# Fitting a nanobody to a fungal ankyrin repeat protein

How do you cover exposed hydrophobic side chains without stranding the polar groups beside them? That is the problem posed by this site on a putative ankyrin repeat protein from Smittium culicis, where aromatic and aliphatic residues on helices lie next to polar loops.

Target sequence: MALILKIEKFSLSELNKFLLKACSSGRLEIVKEIVKAGAEIDHNKNLPIAKACKSGSFELVSWLHSNGADLIDPKSKCFYYSCSSHNFGLVVLMTSYGYKLTKGHNEYYKNCVSVFTKLDKH

Starting nanobody: QVQLQESGGGLVQAGGSLRLSCAASGRIDSNYAMGWFRKAPGKEREFVAAILLSSDSTYYADSVKGRFAFSRDNAKNTVYLQMNSLKPEDTAVYYCVAQDLRYGSYGGGRSKYYWGQGTQVTVSS

Backbone model:
Amino acid sequence: MALILKIEKFSLSELNKFLLKACSSGRLEIVKEIVKAGAEIDHNKNLPIAKACKSGSFELVSWLHSNGADLIDPKSKCFYYSCSSHNFGLVVLMTSYGYKLTKGHNEYYKNCVSVFTKLDKH
Amino acid sequence: QVQLQESGGGLVQAGGSLRLSCAASGRIDSNYAMGWFRKAPGKEREFVAAILLSSDSTYYADSVKGRFAFSRDNAKNTVYLQMNSLKPEDTAVYYCVAQDLRYGSYGGGRSKYYWGQGTQVTVSS
């Protein structure tokens, strides 16, 4: 990606759309460039980090959180996306930052773990 | 490949304690989350506990919280599960699992998770 050309040609709205796509694909180095170009890391109520959770990239999620995204917003989809990406490390990371699991969260997590253990043969 | 070897299972009376060990081939370091799962006859494999090795942050299933504790020995490349106040419903084969956190869903779940062979825990009434 030619960063100089993209900075000069893209609105904030376009940069934020690129950010969501890059987060969904788990591409940390591309995400770094898009944020450097001016995209809002917490755009659309922290949707970028929620998409990163869906990608399953622990490295990308950690970077986004360290750089201003809110991993533990109780209203976000971060928990549910972390579960659907079968990444129990992300769930532990969320709880380590203070995310509070409710009864509904625990039931959803049990379902995701059950599917994971059926599909993840030795 | 990471290989995991569980030990420390056995027969114990209700109310008793056991400590499970999971020794890993090669260094298990800050790039890993470690977990314990269990399988009882006629039931689905279920999550028990996990730890992030970068921070020692832990998460426990509600059924074991307050009774089970994760720990590790940095020098021995080993994690432990201390199981206290054991109940008959804790009877299961316990499996250690390692998740390589550097791999997301793009690399496939199987290639990012390494499972041990399991150790039997039996809690009698």

Numbering runs sequentially along each chain, not by an antibody scheme. All structures and effects here are a model's predictions, plausible but untested by experiment.

## Variant 1: Y59L/S105G

In CDR2, binder Tyr59 rests against target Leu101 and Tyr109 and hydrogen bonds to Asn106. In CDR3, Ser105 only grazes target Ser55 and Gly56. Y59L/S105G likely makes the nanobody a tighter binder than the starting design, and becomes the running best.

Leu59 trades the tyrosine's partners for target Val92, a natural aliphatic match, while Gly105 forms a backbone-to-backbone hydrogen bond with target Ser55. Either change could explain the gain.

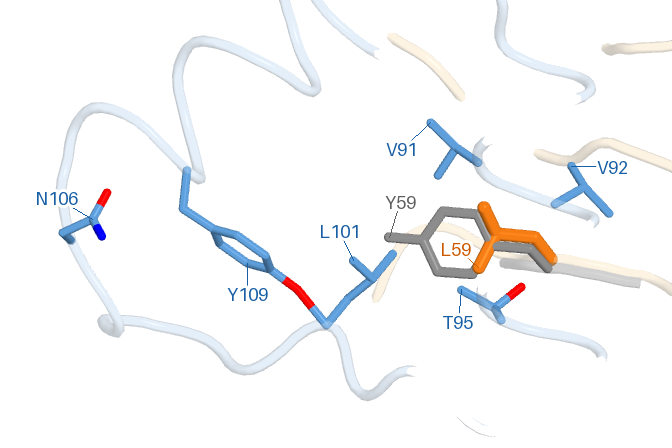
Y59L near target Val92, Asn106 and Tyr109, with the old side chain gray, the new one orange and target residues blue. In every panel, a dashed line is a polar contact in that particular model; the text counts only contacts that most of the models share.

## Variant 2: S57L/Q99N

Binder Ser57, in CDR2, brushes target Val92 and Ser96. Gln99, in CDR3, contacts target Asn87 and Phe88 and hydrogen bonds to Asn87 and the Gly89 backbone. S57L/Q99N yields a binder predicted to grip far less firmly than the running best.

The model cannot place it reliably. Asparagine may be too short to reach the glutamine's partners, or leucine may crowd position 57.

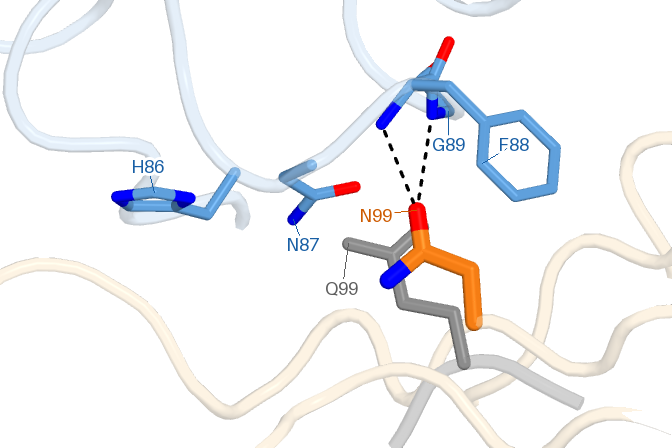
Q99N beside target Asn87, Phe88 and Gly89.

## Variant 3: Q99K/G105R

Binder Gln99 hydrogen bonds to target Asn87 and Gly89, and Gly105 to the Ser55 backbone. With Q99K/G105R, the modelled grip is about the same, so the running best stays.

Lys99 still lies against target Asn87 and Phe88 but loses the hydrogen bonds. Arg105 keeps the backbone bond, leans on target Ser55 and adds a bond to the Ser84 backbone. Loss and gain may cancel.

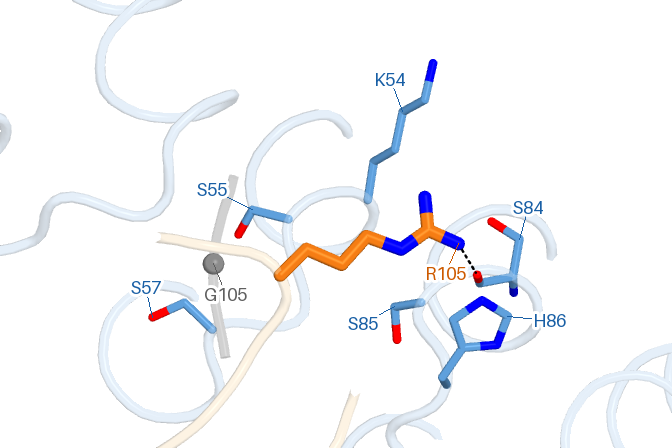
G105R near target Ser55, Ser84 and Ser85.

## Variant 4: L52Q/S57N

Binder Leu52, in CDR2, nestles among target Phe58, Gly89, Val92 and Leu93, while Ser57 skims Val92 and Ser96. Once L52Q/S57N is made, the binder is expected to grip much more loosely than the running best.

No dependable binding mode emerges. Burying an amide in that greasy patch is a plausible cost, though Asn57 may contribute.

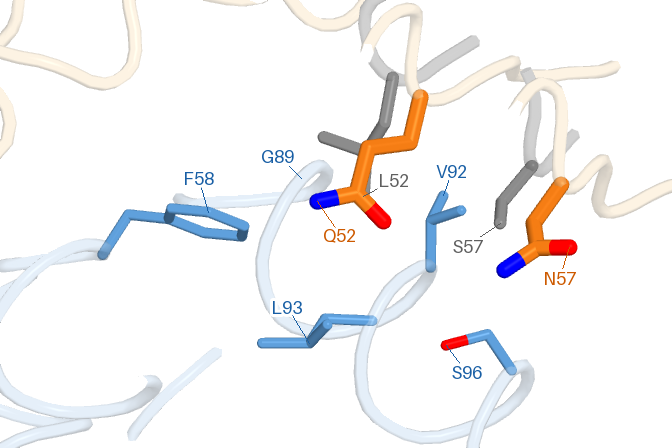
L52Q/S57N near target Phe58, Val92, Leu93 and Ser96.

## Variant 5: Q99E/Y106H

Binder Gln99 bonds to target Asn87 and the Gly89 backbone, and Tyr106, in CDR3, just reaches target Ser25. With the running best as the baseline, Q99E/Y106H raises predicted affinity, and both mutations carry forward.

Glu99 hydrogen bonds to the backbone of both target Phe88 and Gly89, and binder Arg45 gains a salt bridge to target Asp120. A carboxylate suits exposed backbone NH groups near the start of a helix. His106 stays peripheral, so Glu99 is the likelier cause, though it is not tested alone.

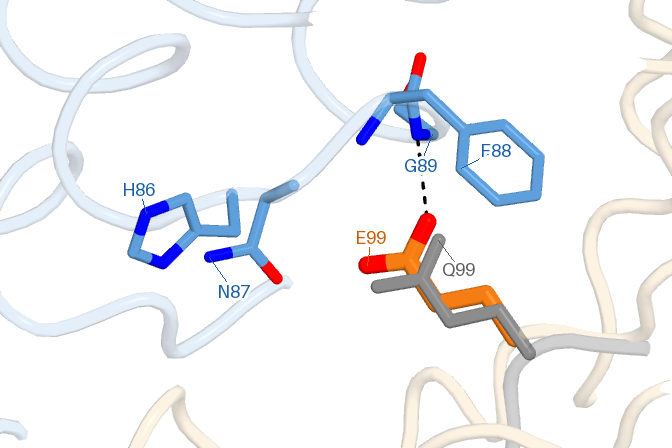
Q99E beside target Asn87, Phe88 and Gly89.

## Variant 6: E99Q/L101Y

Binder Glu99 holds the backbone of target Phe88 and Gly89, and Leu101, in CDR3, leans on target Phe58. E99Q/L101Y likely makes a far looser binder than the running best.

Gln99 bonds to the target backbone at His86 and Phe88, giving up Gly89. Tyr101 still meets Phe58, and its backbone bonds to target Asn87. Binder Arg45 loses its salt bridge as Glu44 gains one to target Lys118. Losing the carboxylate and enlarging residue 101 may both cost something.

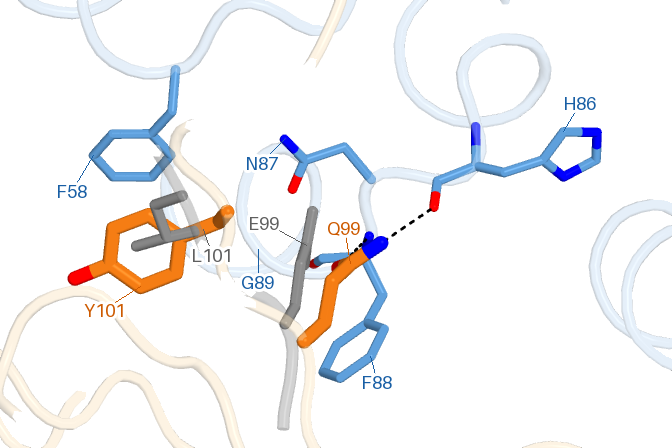
E99Q/L101Y near target Phe58, His86, Phe88 and Gly89.

## Variant 7: L59R/L101Y

Binder Leu59 now touches target Val92 and Thr95, and binder Leu101 covers target Phe58. L59R/L101Y yields a binder with a much weaker predicted grip than the running best.

The complex is too uncertain to read contacts from. Arginine would bring charge to a largely nonpolar helix face, but Tyr101, shared with variant 6, is also suspect.

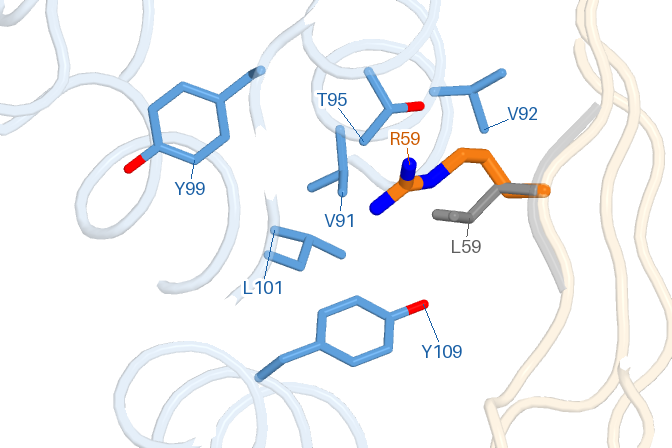
L59R, overlaid on the earlier design's pose, near target Val91, Val92 and Thr95.

## Variant 8: L52V/L59R

Binder Leu52 and Leu59 both touch target Val92, with Leu52 also reaching Phe58, Gly89 and Leu93. With L52V/L59R, the binder is predicted to grip far worse than the running best.

Again the model finds no trustworthy placement. Valine is hydrophobic but may be too short to span the patch, and Arg59 may be enough trouble by itself.

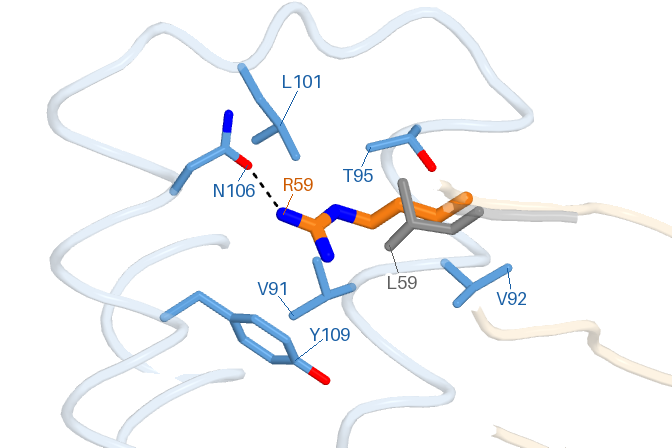
L59R near target Val91, Val92 and Thr95.

## Variant 9: G35T/L101Q

Binder Gly35, in CDR1, lies at the edge of target Phe88, and binder Leu101 rests on target Phe58. Once G35T/L101Q is made, the modelled grip is much looser than that of the running best.

Gln101 keeps Phe58 and hydrogen bonds to target Asn87. Thr35 makes no consistent contact, and binder Ala33, Ala50 and Val97 all lose Phe88. That suggests threonine intrudes on the ring's space, although the more polar residue 101 may also matter.

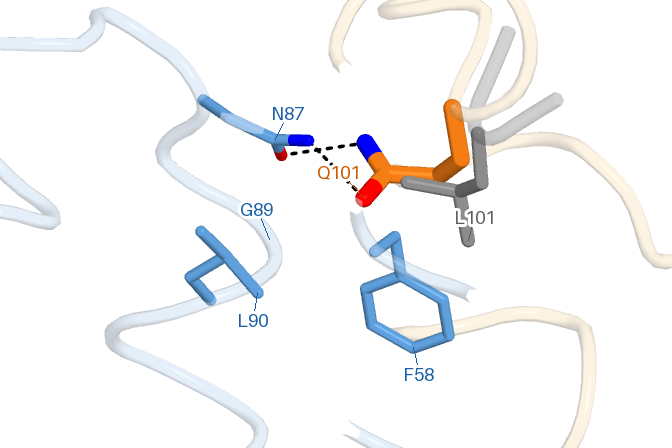
L101Q near target Phe58 and Asn87.

## Variant 10: G104F/G105D

In CDR3, binder Gly104 skirts target Ser55, Gly56 and Ser57, while Gly105 bonds to the Ser55 backbone. G104F/G105D keeps predicted affinity near that of the running best, which stays in place.

Phe104 settles against target Gly26, Gly56 and Ser57, but Asp105 has no lasting contact and binder Arg45 loses its salt bridge. The added surface may simply offset those losses.

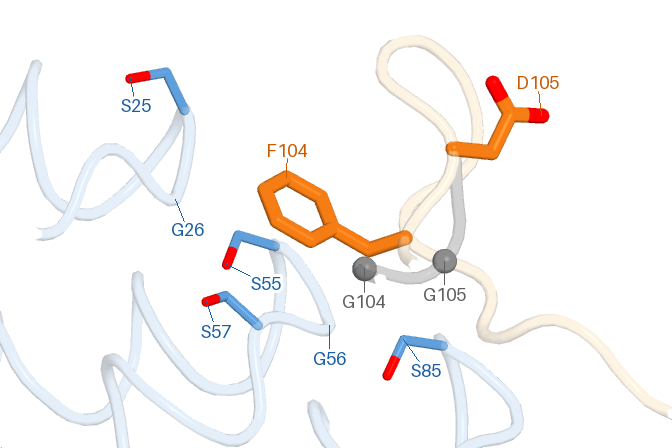
G104F/G105D near target Gly26, Ser55, Gly56 and Ser57.

## Variant 11: L52R/L59Q

Binder Leu52 and Leu59 together cover the target surface from Phe58 through Val92 to Thr95. L52R/L59Q likely makes the binder far looser than the running best.

No reliable complex is predicted. Both replacements would have to shed water to sit on this mostly nonpolar surface, probably with little in return.

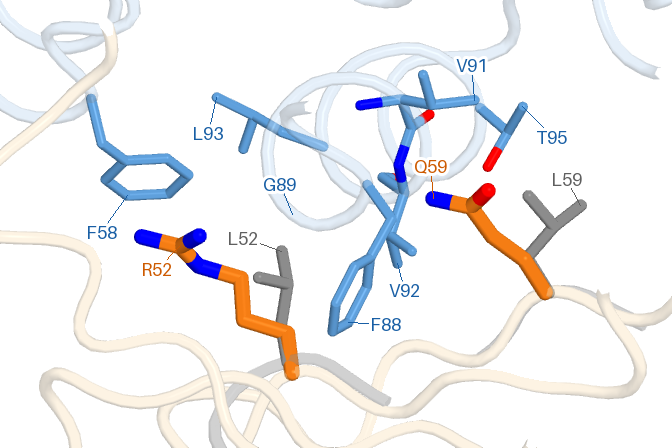
L52R/L59Q, overlaid on the earlier design's pose, near target Phe58, Val92, Leu93 and Thr95.

## Variant 12: L59S/E99L

Binder Leu59 contacts target Val92 and Thr95, and Glu99 bonds to the backbone of target Phe88 and Gly89. L59S/E99L yields a binder expected to grip far less firmly than the running best.

Ser59 reaches only Val92. Leu99 still touches Asn87 and Phe88, but its side chain cannot hydrogen bond. Binder Arg45's salt bridge also goes. Less nonpolar cover and unsatisfied backbone groups could both contribute.

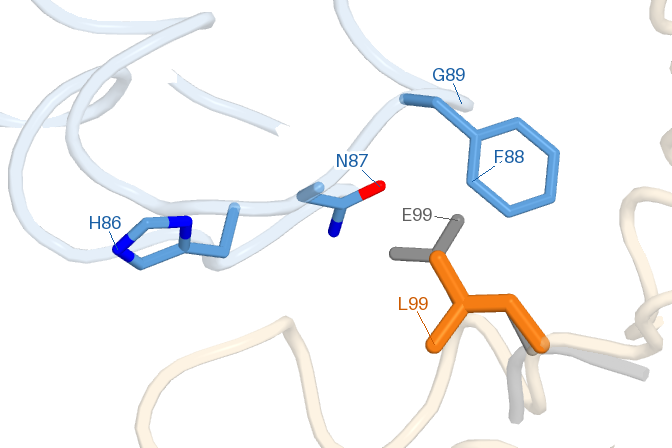
E99L beside target Asn87, Phe88 and Gly89.

## Variant 13: A50P/L101H

Binder Ala50, in CDR2, touches target Phe88, and binder Leu101 touches target Phe58. With A50P/L101H, the predicted grip is much worse than that of the running best.

The nanobody shifts on the target. His101 keeps Phe58, but Pro50 leaves Phe88 and only grazes target Tyr109, while binder Leu52 loses Phe58 and Gly89. Proline may distort the strand leading to Leu52, though its effect cannot be separated from the histidine's.

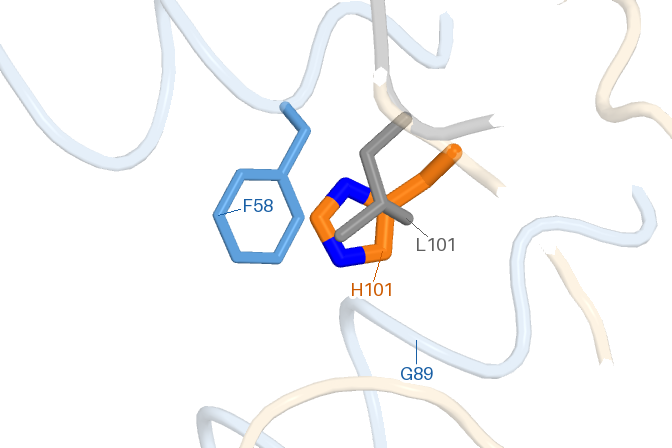
L101H near target Phe58 and Gly89.

## Variant 14: L59F/Y103E

Binder Leu59 sits against target Val92 and Thr95, and Tyr103, in CDR3, brushes target Gly56. Once L59F/Y103E is made, the binder is predicted to grip more loosely than the running best.

Phe59 contacts target Val91, Thr95 and Tyr109 but gives up Val92, and binder Leu52 loses target Gly89. Glu103 remains marginal. The ring may fit this helix less well than leucine, though the new charge could also matter.

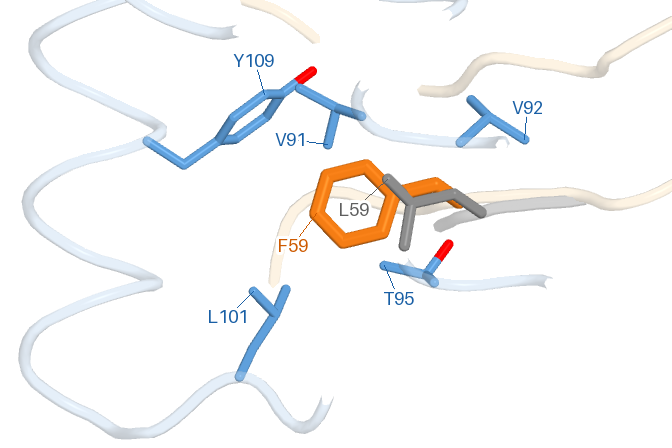
L59F near target Val91, Val92, Thr95 and Tyr109.

## Variant 15: G105L

Binder Gly105 contributes its backbone hydrogen bond to target Ser55. With the running best as the baseline, G105L raises predicted affinity and is kept.

Leu105 retains that bond and lays its side chain against target Ser85. Binder Lys112 also gains a bond to the target Gly56 backbone, and Glu44 a contact with target Ser114. As the only mutation, leucine earns the credit, probably by adding contact while preserving the backbone pairing.

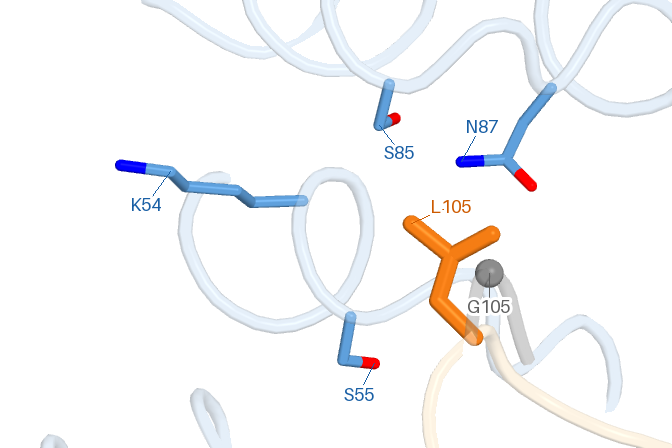
G105L near target Ser55 and Ser85.

## Variant 16: L52P/Y113F

Binder Leu52 fills the patch beside target Val92. Tyr113, in CDR3, contacts target His86, Phe88 and Phe116 and hydrogen bonds to the His86 backbone. L52P/Y113F likely makes a far looser binder than the running best.

The model settles on no convincing complex. Proline may bend CDR2 and uncover the patch, while phenylalanine lacks tyrosine's hydrogen-bonding hydroxyl. Either could be responsible.

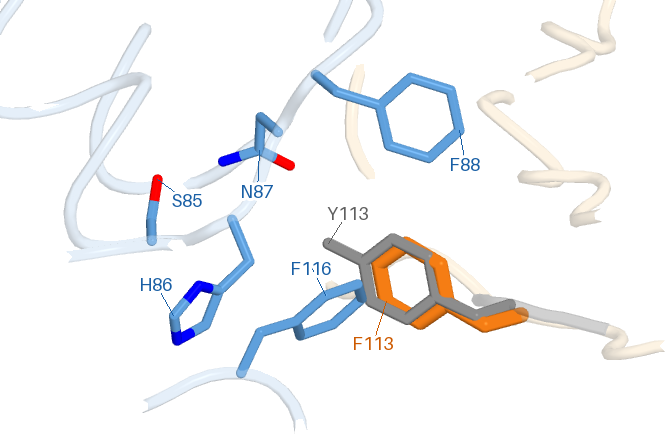
Y113F, overlaid on the earlier design's pose, near target His86, Phe88 and Phe116.

## What this target wants from a binder

The best design is variant 15, carrying Y59L/Q99E/S105L/Y106H. Its interface is modelled with confidence, and it is predicted to bind far better than the start.

Final sequence: QVQLQESGGGLVQAGGSLRLSCAASGRIDSNYAMGWFRKAPGKEREFVAAILLSSDSTLYADSVKGRFAFSRDNAKNTVYLQMNSLKPEDTAVYYCVAEDLRYGLHGGGRSKYYWGQGTQVTVSS

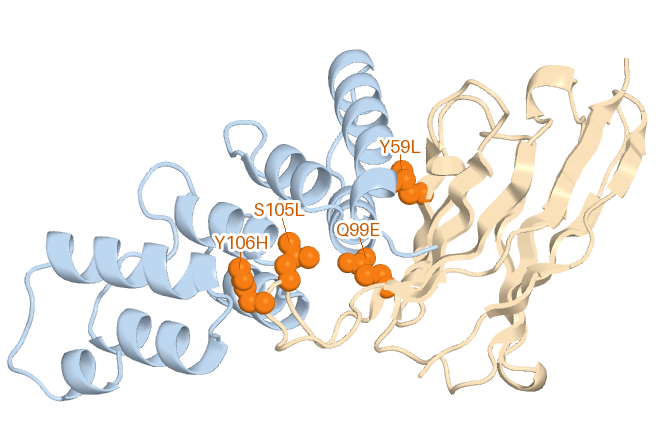
The final complex, with the target pale blue, the binder pale orange and side chains that differ from the start as orange spheres.

The predictions favor a snug enclosure for target Phe88, built from binder Ala33, Phe37, Ala50, Val97, Glu99 and Tyr113, with Gly35 left small. Next to it, they favor leucines at binder positions 52, 59 and 101, covering target Phe58 and the helix face around Val92. Binder Phe37, Phe47 and Trp115 extend the cover across target Tyr109, Val113 and Phe116.

The favored polar contacts go largely to the target's backbone: binder Glu99 to Phe88 and Gly89, Tyr113 to His86, and residue 105 to Ser55. Position 105 tolerates varied side chains, with leucine doing best.

The predictions argue against polar, charged, shorter or aromatic replacements for the leucines at 52, 59 and 101, against proline at 50 or 52, and against asparagine or leucine at 99. These warnings all come from paired mutations, so each individual verdict remains an inference.